The starting design is a 91-residue helical minibinder aimed at a family 28 glycosyl transferase from Nocardioidaceae.

Target: MSPPLVAVLVGTDHHRFDRLVAWAADLQYRGVFRLHVQHGATPLPPAVPGSAMLGPGALADLLDRADAVVTHAGPGTIMDAREHGHTPIVVPRDPALGEHVDDHQLRFARFLARSGTVVTAYDAAELRARLDLAVLLGHPLPVHRAPSPTLARFEALVEDLVHR

Starting binder: MEEILEKYISKLKKVKEKLPPELLDKILYKSLRFARFMESINLSEEERKEMYYFVFVGLGKHIDEIEKAKNKEELEKKIKEFVKFIEEVFD

This is the structural model for those sequences.
């Protein structure tokens, strides 16, 4: 049986996220996981499979095939993962390490983790533990719900804005 | 929460003629997608309000700068800053 496939989504921000890529690469070198890394501006180490950018179709295909998803704390990538049935493992970018301009990824990750929307990892050991559990348990299917009154109001505001 | 969204749309209306049409379409698409996501997950009202505040008040500040632009050169600069923020906040 081949190792589980892990999608690693670094984001397209111009700041490098070498820390996440290095953690993931170590796990592949050890033979524990297979990777596909969407790496943006972050160079990949030798023999680590990836693409700098993924179009919507390629990203959807990757997320459908993946056994687990690791991502930065970007709302777009988190939404993509969840729409494909994953509870993503989120490693937020840290401005103290030069990975982002401010701490909003750290704050966003904390809020989402409280609801179980994501799980967080703040070091390599945590990342490994989160991945082991995600592969073992699988990922739940999304539950469809009726639109909220807030969303309906916002949709109406947007429609009114574009109407002449 | 609705007040935050109403203020954001009101500010965007003020500058929509100054924005490239494709940028307006992009920000509206991303805004709706984010709102759909936030309403689909189990968050407290306080948590949801904080997330809406962070995103839409942040966008609103850039929109205010676009509204205040005095000339074409300044307008182009503020639009570039807005695009950069959109890419960061919705990445």
């Amino acid at each position: 049986m081949s190792p589980p496939l892990v999608a690693v989504l670094v984001g397209t921000d111009h700041h490098r996220f070498d820390r996440l890529v290095a953690w993931a690469a170590d796990l592949q070198y050890r033979g524990v996981f297979r990777l596909h890394v969407q790496h943006g501006a972050t160079p990949l180490p030798p023999a680590v499979p990836g693409s700098a950018m993924l179009g919507p179709g390629a990203l959807a295909d990757l997320l459908d095939r993946a056994d687990a998803v690791v991502t930065h704390a970007g709302p777009g990538t988190i939404m993509d993962a969840r729409e494909h049935g994953h509870t993503p493992i989120v490693v937020p970018r840290d401005p103290a390490l030069g990975e982002h301009v401010d701490d909003h990824q750290l704050r966003f990750a904390r809020f989402l983790a409280r609801s179980g929307t994501v799980v967080t990892a703040y070091d390599a050991a945590e990342l490994r533990a989160r991945l082991d559990l995600a592969v073992l348990l699988g990922h739940p299917l999304p539950v469809h719900r009726a639109p909220s009154p807030t969303l309906a109001r916002f949709e109406a505001l947007v429609e009114d804005l574009v109407h002449r | 929460m609705e007040e935050i969204l109403e203020k954001y749309i009101s500010k965007l209306k003020k500058v929509k003629e100054k924005l490239p049409p494709e940028l307006l379409d992009k920000i509206l698409y991303k805004s709706l997608r984010f709102a759909r996501f936030m309403e689909s997950i189990n968050l407290s009202e306080e948590e949801r309000k904080e997330m809406y505040y962070f995103v839409f008040v942040g966008l609103g500040k850039h929109i205010d700068e676009i509204e205040k632009a005095k000339n074409k050169e300044e307008l182009e600069k503020k639009i570039k800053e807005f695009v950069k923020f959109i890419e960061e906040v919705f990445d």

The binder's first and second helices lie against the target helix carrying Phe154, Leu157 and Leu161. The second also reaches the target's Pro75 and Met79, the third covers Phe108 and Phe111, and the binder's C-terminal Asp91 sits by the target's Thr12 and Gly76. All structures and binding effects here are model predictions, so experiments might show something different. Each trial is compared with the baseline, the best design up to that point.

## Trial 1: F37W

The binder's Phe37, in helix 2, packs against the target's Met79 and Thr117. With F37W, predicted binding weakens sharply, and the baseline stays. Tryptophan leaves Thr117 and spreads across the target's Pro75, Ile78, Met79, Arg82, Phe108 and Leu112. Broader contact need not mean a better fit, and the larger ring probably crowds this site.

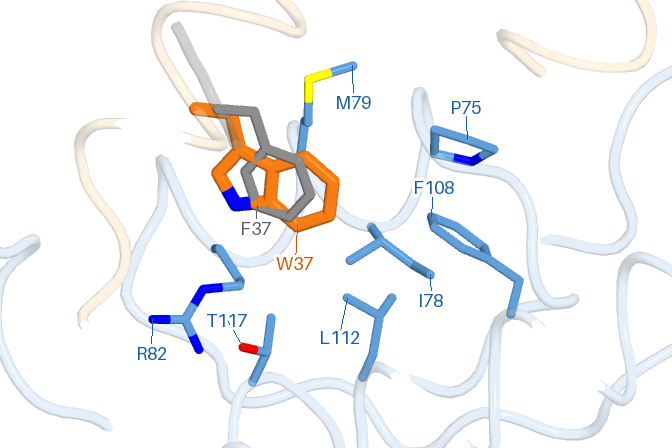
F37W among the target's Pro75, Met79, Phe108 and Thr117, with the old side chain gray, the new one orange and target residues blue. Throughout, dashed lines are the polar contacts of just the one model drawn; the description keeps to bonds found in a majority of the models.

## Trial 2: K13R and F54Y

The binder's Lys13, in helix 1, salt-bridges to the target's Asp160 and touches Leu161. Its Phe54, in helix 3, rests on the target's His104. With both substitutions, affinity will probably increase, so both join the baseline.

Arg13 keeps the lysine's contacts, though it lies near the target's like-charged Arg164. Tyr54 stays on His104 and adds a hydrogen bond to the target's Asp102. That bond is a plausible source of the gain, but this trial cannot separate the two changes.

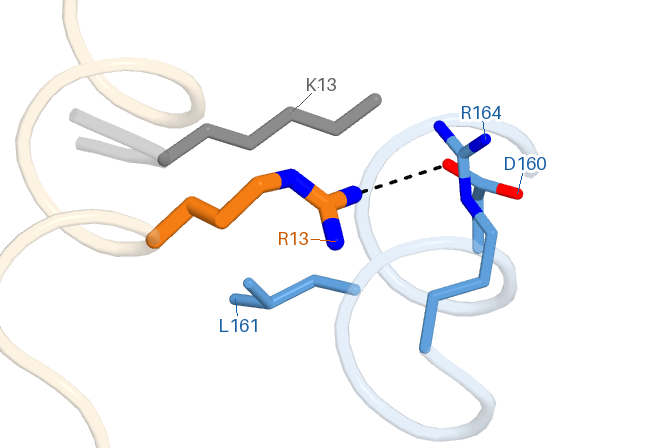
K13R beside the target's Asp160, Leu161 and Arg164.

## Trial 3: D91Y

The binder's Asp91 hydrogen-bonds to the target's Thr12 and, through its backbone, to Gly76 and Thr77. With D91Y in place, the binder is predicted to underperform the baseline, so aspartate stays. Tyrosine packs against the target's Gly11, Thr12, Gln38 and Met53 and makes a backbone hydrogen bond to His72, but the original bonds disappear. The ring likely displaces the terminus from a site suited to a small polar group.

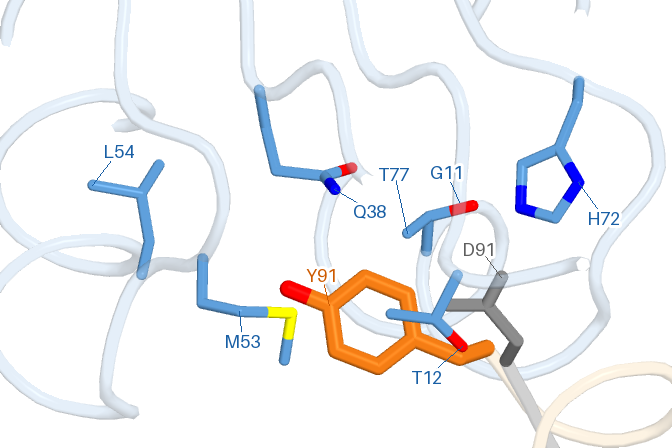
D91Y near the target's Gly11, Thr12, Gln38, Met53 and His72.

## Trial 4: R13P and F56I

The binder's Arg13 pairs with the target's Asp160 and touches Leu161, while its Phe56, in helix 3, packs on the target's Phe154. The R13P and F56I variant is predicted to bind worse and is dropped. Pro13 touches only the target's Leu157, and Ile56 makes no steady contact. Proline removes the salt bridge and may distort helix 1, whose contacts shift, but either substitution could be responsible.

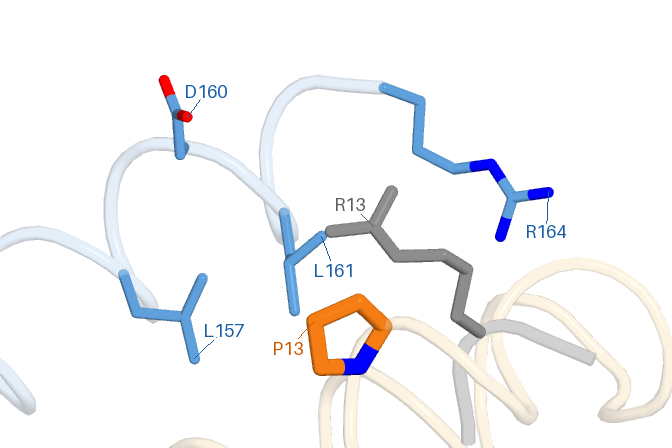
R13P with the target's Leu157, Asp160, Leu161 and Arg164.

## Trial 5: A35V

The binder's Ala35, in helix 2, touches the target's Phe154. A35V is expected to strengthen the complex, and it is carried forward. Valine keeps Phe154 and also reaches the target's Leu151, probably filling hydrophobic space that alanine leaves open. The gain comes even though the binder's Phe56 loses touch with Phe154.

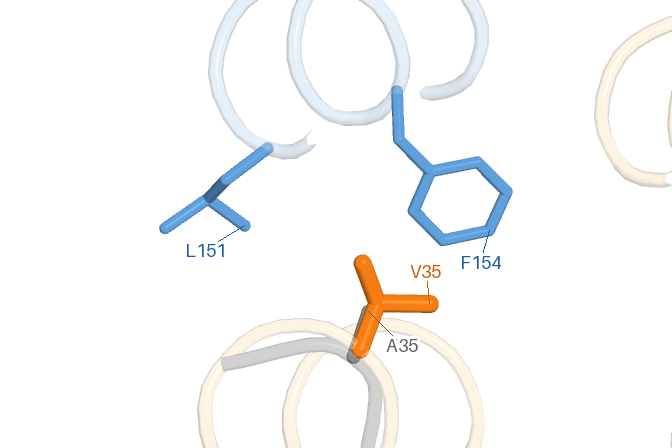
A35V against the target's Leu151 and Phe154.

## Trial 6: I27V

The binder's Ile27, in helix 2, has no steady contact with the target. With I27V, predicted binding holds steady, and the baseline is unchanged. Valine makes no contact either, so the missing methyl group seems unimportant to the interface.

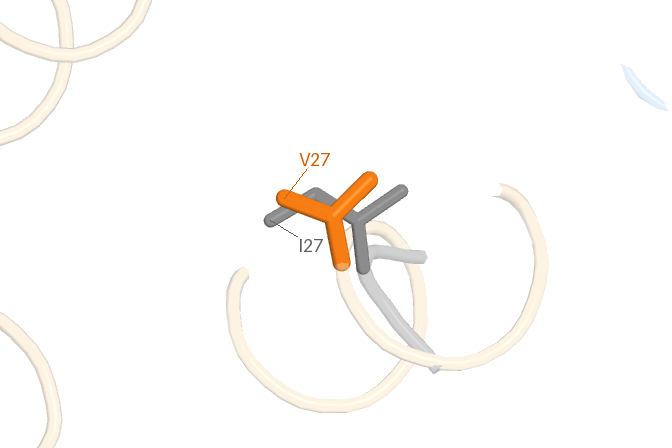
I27V, with no target residue close enough to draw.

## Trial 7: E88I

The binder's Glu88, in helix 4, only grazes the target's His14. After E88I, affinity will probably stay put, so glutamate remains. Isoleucine merely brushes the target's Asp13 and His100, a polar edge that likely offers a hydrophobic side chain little to bury against.

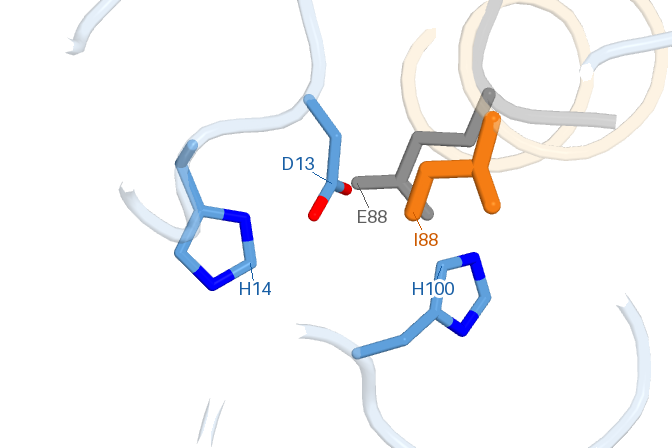
E88I near the target's Asp13, His14 and His100.

## Trial 8: H62Y

The binder's His62, in helix 3, makes no lasting target contact. With H62Y in place, the binder is predicted to match the baseline, and the substitution is set aside. Tyrosine also stays clear of the target, and small contact shifts around the target's His104 have no apparent net effect.

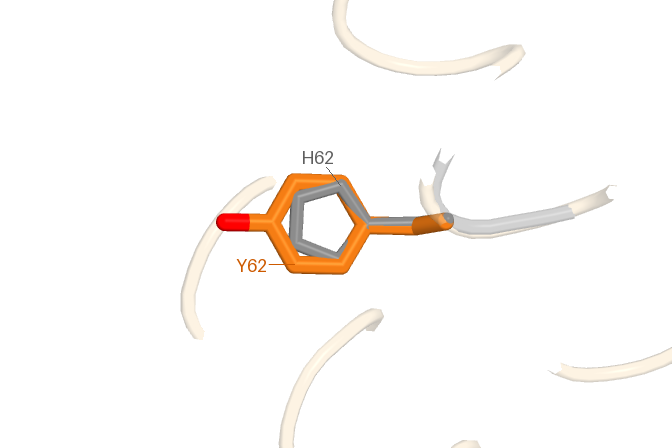
H62Y, with no target residue within drawing range.

## Trial 9: I9V

The binder's Ile9, in helix 1, packs against the target's Phe154, Leu157 and Leu161. The I9V variant shows no predicted gain or loss, so isoleucine stays. Valine gives up Leu161 but keeps the other partners. Neighboring binder residues still cover Leu161, which may explain the tolerance.

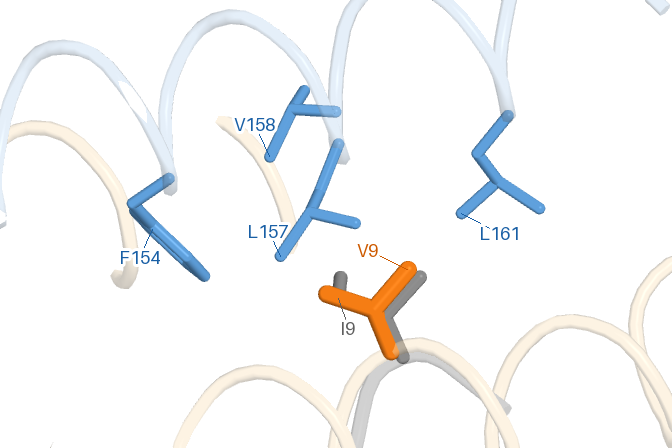
I9V alongside the target's Phe154, Leu157, Val158 and Leu161.

## Trial 10: R13K

The binder's Arg13 bridges to the target's Asp160 and touches Leu161, with Arg164 close by. R13K is expected to leave the complex about as strong as before, and arginine is retained. Lysine makes the same salt bridge and packing contact, so either positive residue seems to serve. This points to F54Y as the likelier source of the gain in trial 2, although the baseline has since acquired Val35.

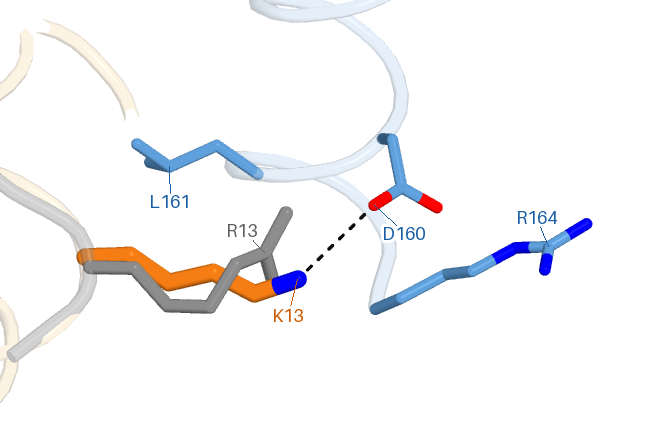
R13K next to the target's Asp160, Leu161 and Arg164.

## Trial 11: E2H

The binder's Glu2, at the start of helix 1, barely reaches the target's Pro149, Thr150 and Arg153. With E2H, computed binding is essentially level, so the baseline stands. Histidine packs on Thr150 and hydrogen-bonds to it, but a bond at this fringe may do little more than replace one to water.

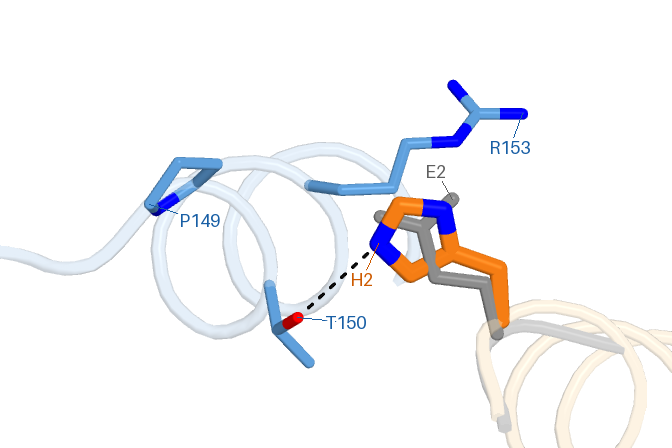
E2H by the target's Pro149, Thr150 and Arg153.

## Trial 12: F34Y

The binder's Phe34, in helix 2, lies on the target's Pro75. With F34Y, affinity will probably rise, and this becomes the baseline. Tyrosine keeps Pro75 and shows no new hydrogen bond to the target, so its own contacts don't explain the gain. Elsewhere, the binder's Met38, Ile41 and Met51 pick up the target's Phe108, Leu112 and His104, respectively, while Tyr54 loses a hydrogen bond to His104. The binder may be settling more snugly.

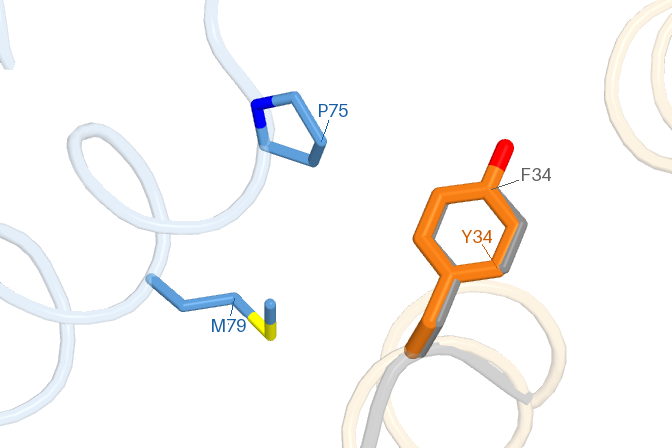
F34Y beside the target's Pro75 and Met79.

## Trial 13: E17Q

The binder's Glu17, in helix 1, has no steady partner on the target. With E17Q in place, the binder is predicted to equal the baseline, which is kept. Glutamine finds no partner either, so the charge here appears to matter little.

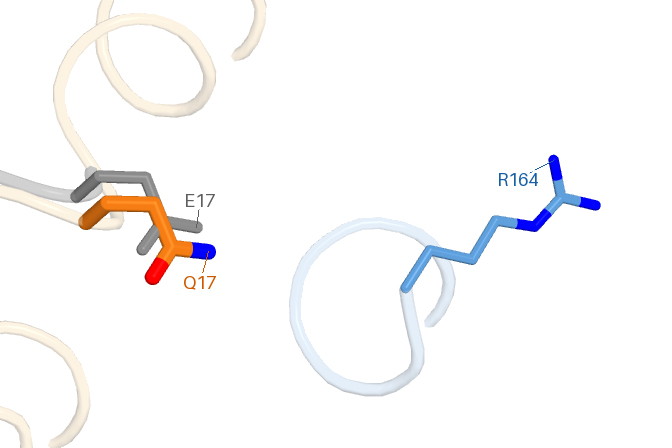
E17Q in the vicinity of the target's Arg164.

## Trial 14: F37Y and E50A

The binder's Phe37 now packs on the target's Met79, Leu112 and Thr117. Its Glu50, in helix 3, touches the target's Phe111 and salt-bridges to Arg107. The F37Y and E50A variant is predicted to bind far worse and is discarded.

Tyr37 contacts Ile78 and Met79 but loses Leu112 and Thr117, and Ala50 keeps only Phe111. The Phe108 and Leu112 contacts gained in trial 12 also vanish. As with tryptophan, a larger side chain at position 37 may fit poorly, but the lost salt bridge could matter too.

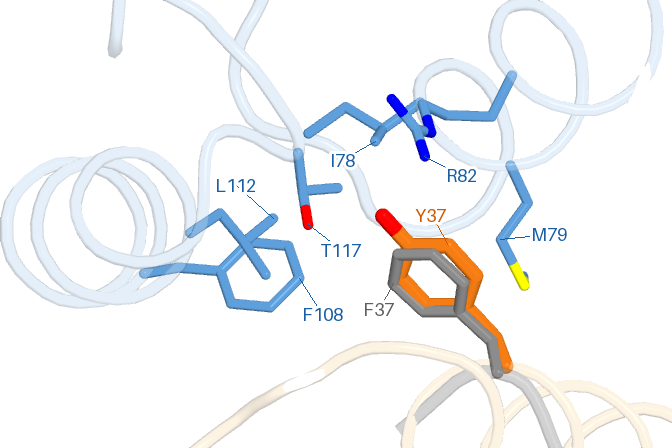
F37Y among the target's Ile78, Met79, Leu112 and Thr117.

## Trial 15: M51L

The binder's Met51, in helix 3, packs against the target's His104, Phe108 and Phe111. M51L is expected to leave the strength of the complex unchanged, so methionine stays. Leucine loses His104 but still covers both phenylalanines, which are probably the more important partners.

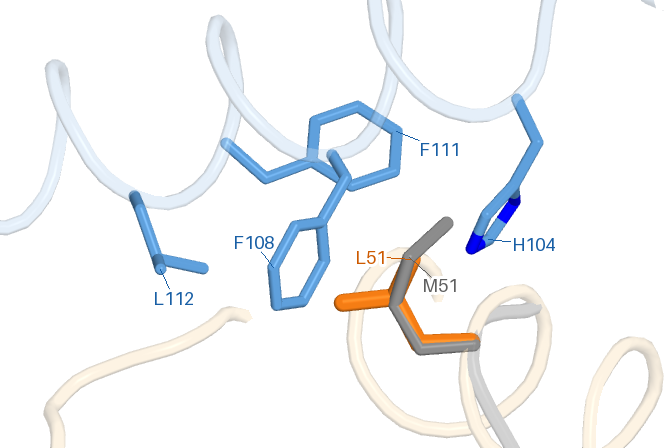
M51L against the target's His104, Phe108, Phe111 and Leu112.

## The resulting design

The best design comes from trial 12 and carries K13R, F34Y, A35V and F54Y. It is predicted to bind far better than the start, with a confidently modelled interface.

Final binder: MEEILEKYISKLRKVKEKLPPELLDKILYKSLRYVRFMESINLSEEERKEMYYYVFVGLGKHIDEIEKAKNKEELEKKIKEFVKFIEEVFD

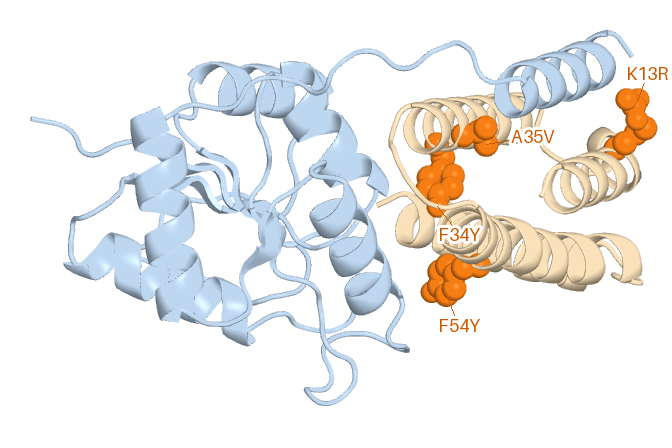
The final complex, with the target pale blue, the binder pale orange and the side chains that differ from the start as orange spheres.

## What this target wants

The predictions favor well-fitted hydrophobic packing bordered by polar contacts. On the target's Leu151, Phe154 and Leu157 surface, they prefer valine to alanine at binder position 35 and accept isoleucine or valine at 9. Around Pro75 and Met79, they favor tyrosine at 34 and phenylalanine at 37, while methionine or leucine at 51 covers Phe108 and Phe111.

The favored polar partners are lysine or arginine at binder position 13 for the target's Asp160, probably tyrosine at 54 for Asp102, and aspartate at 91 for Thr12. Substitutions tried at 2, 17, 27, 62 and 88 make little predicted difference.

The predictions argue against tryptophan at 37 and tyrosine at 91. They also discourage F37Y with E50A and R13P with F56I, though those were tested only as pairs.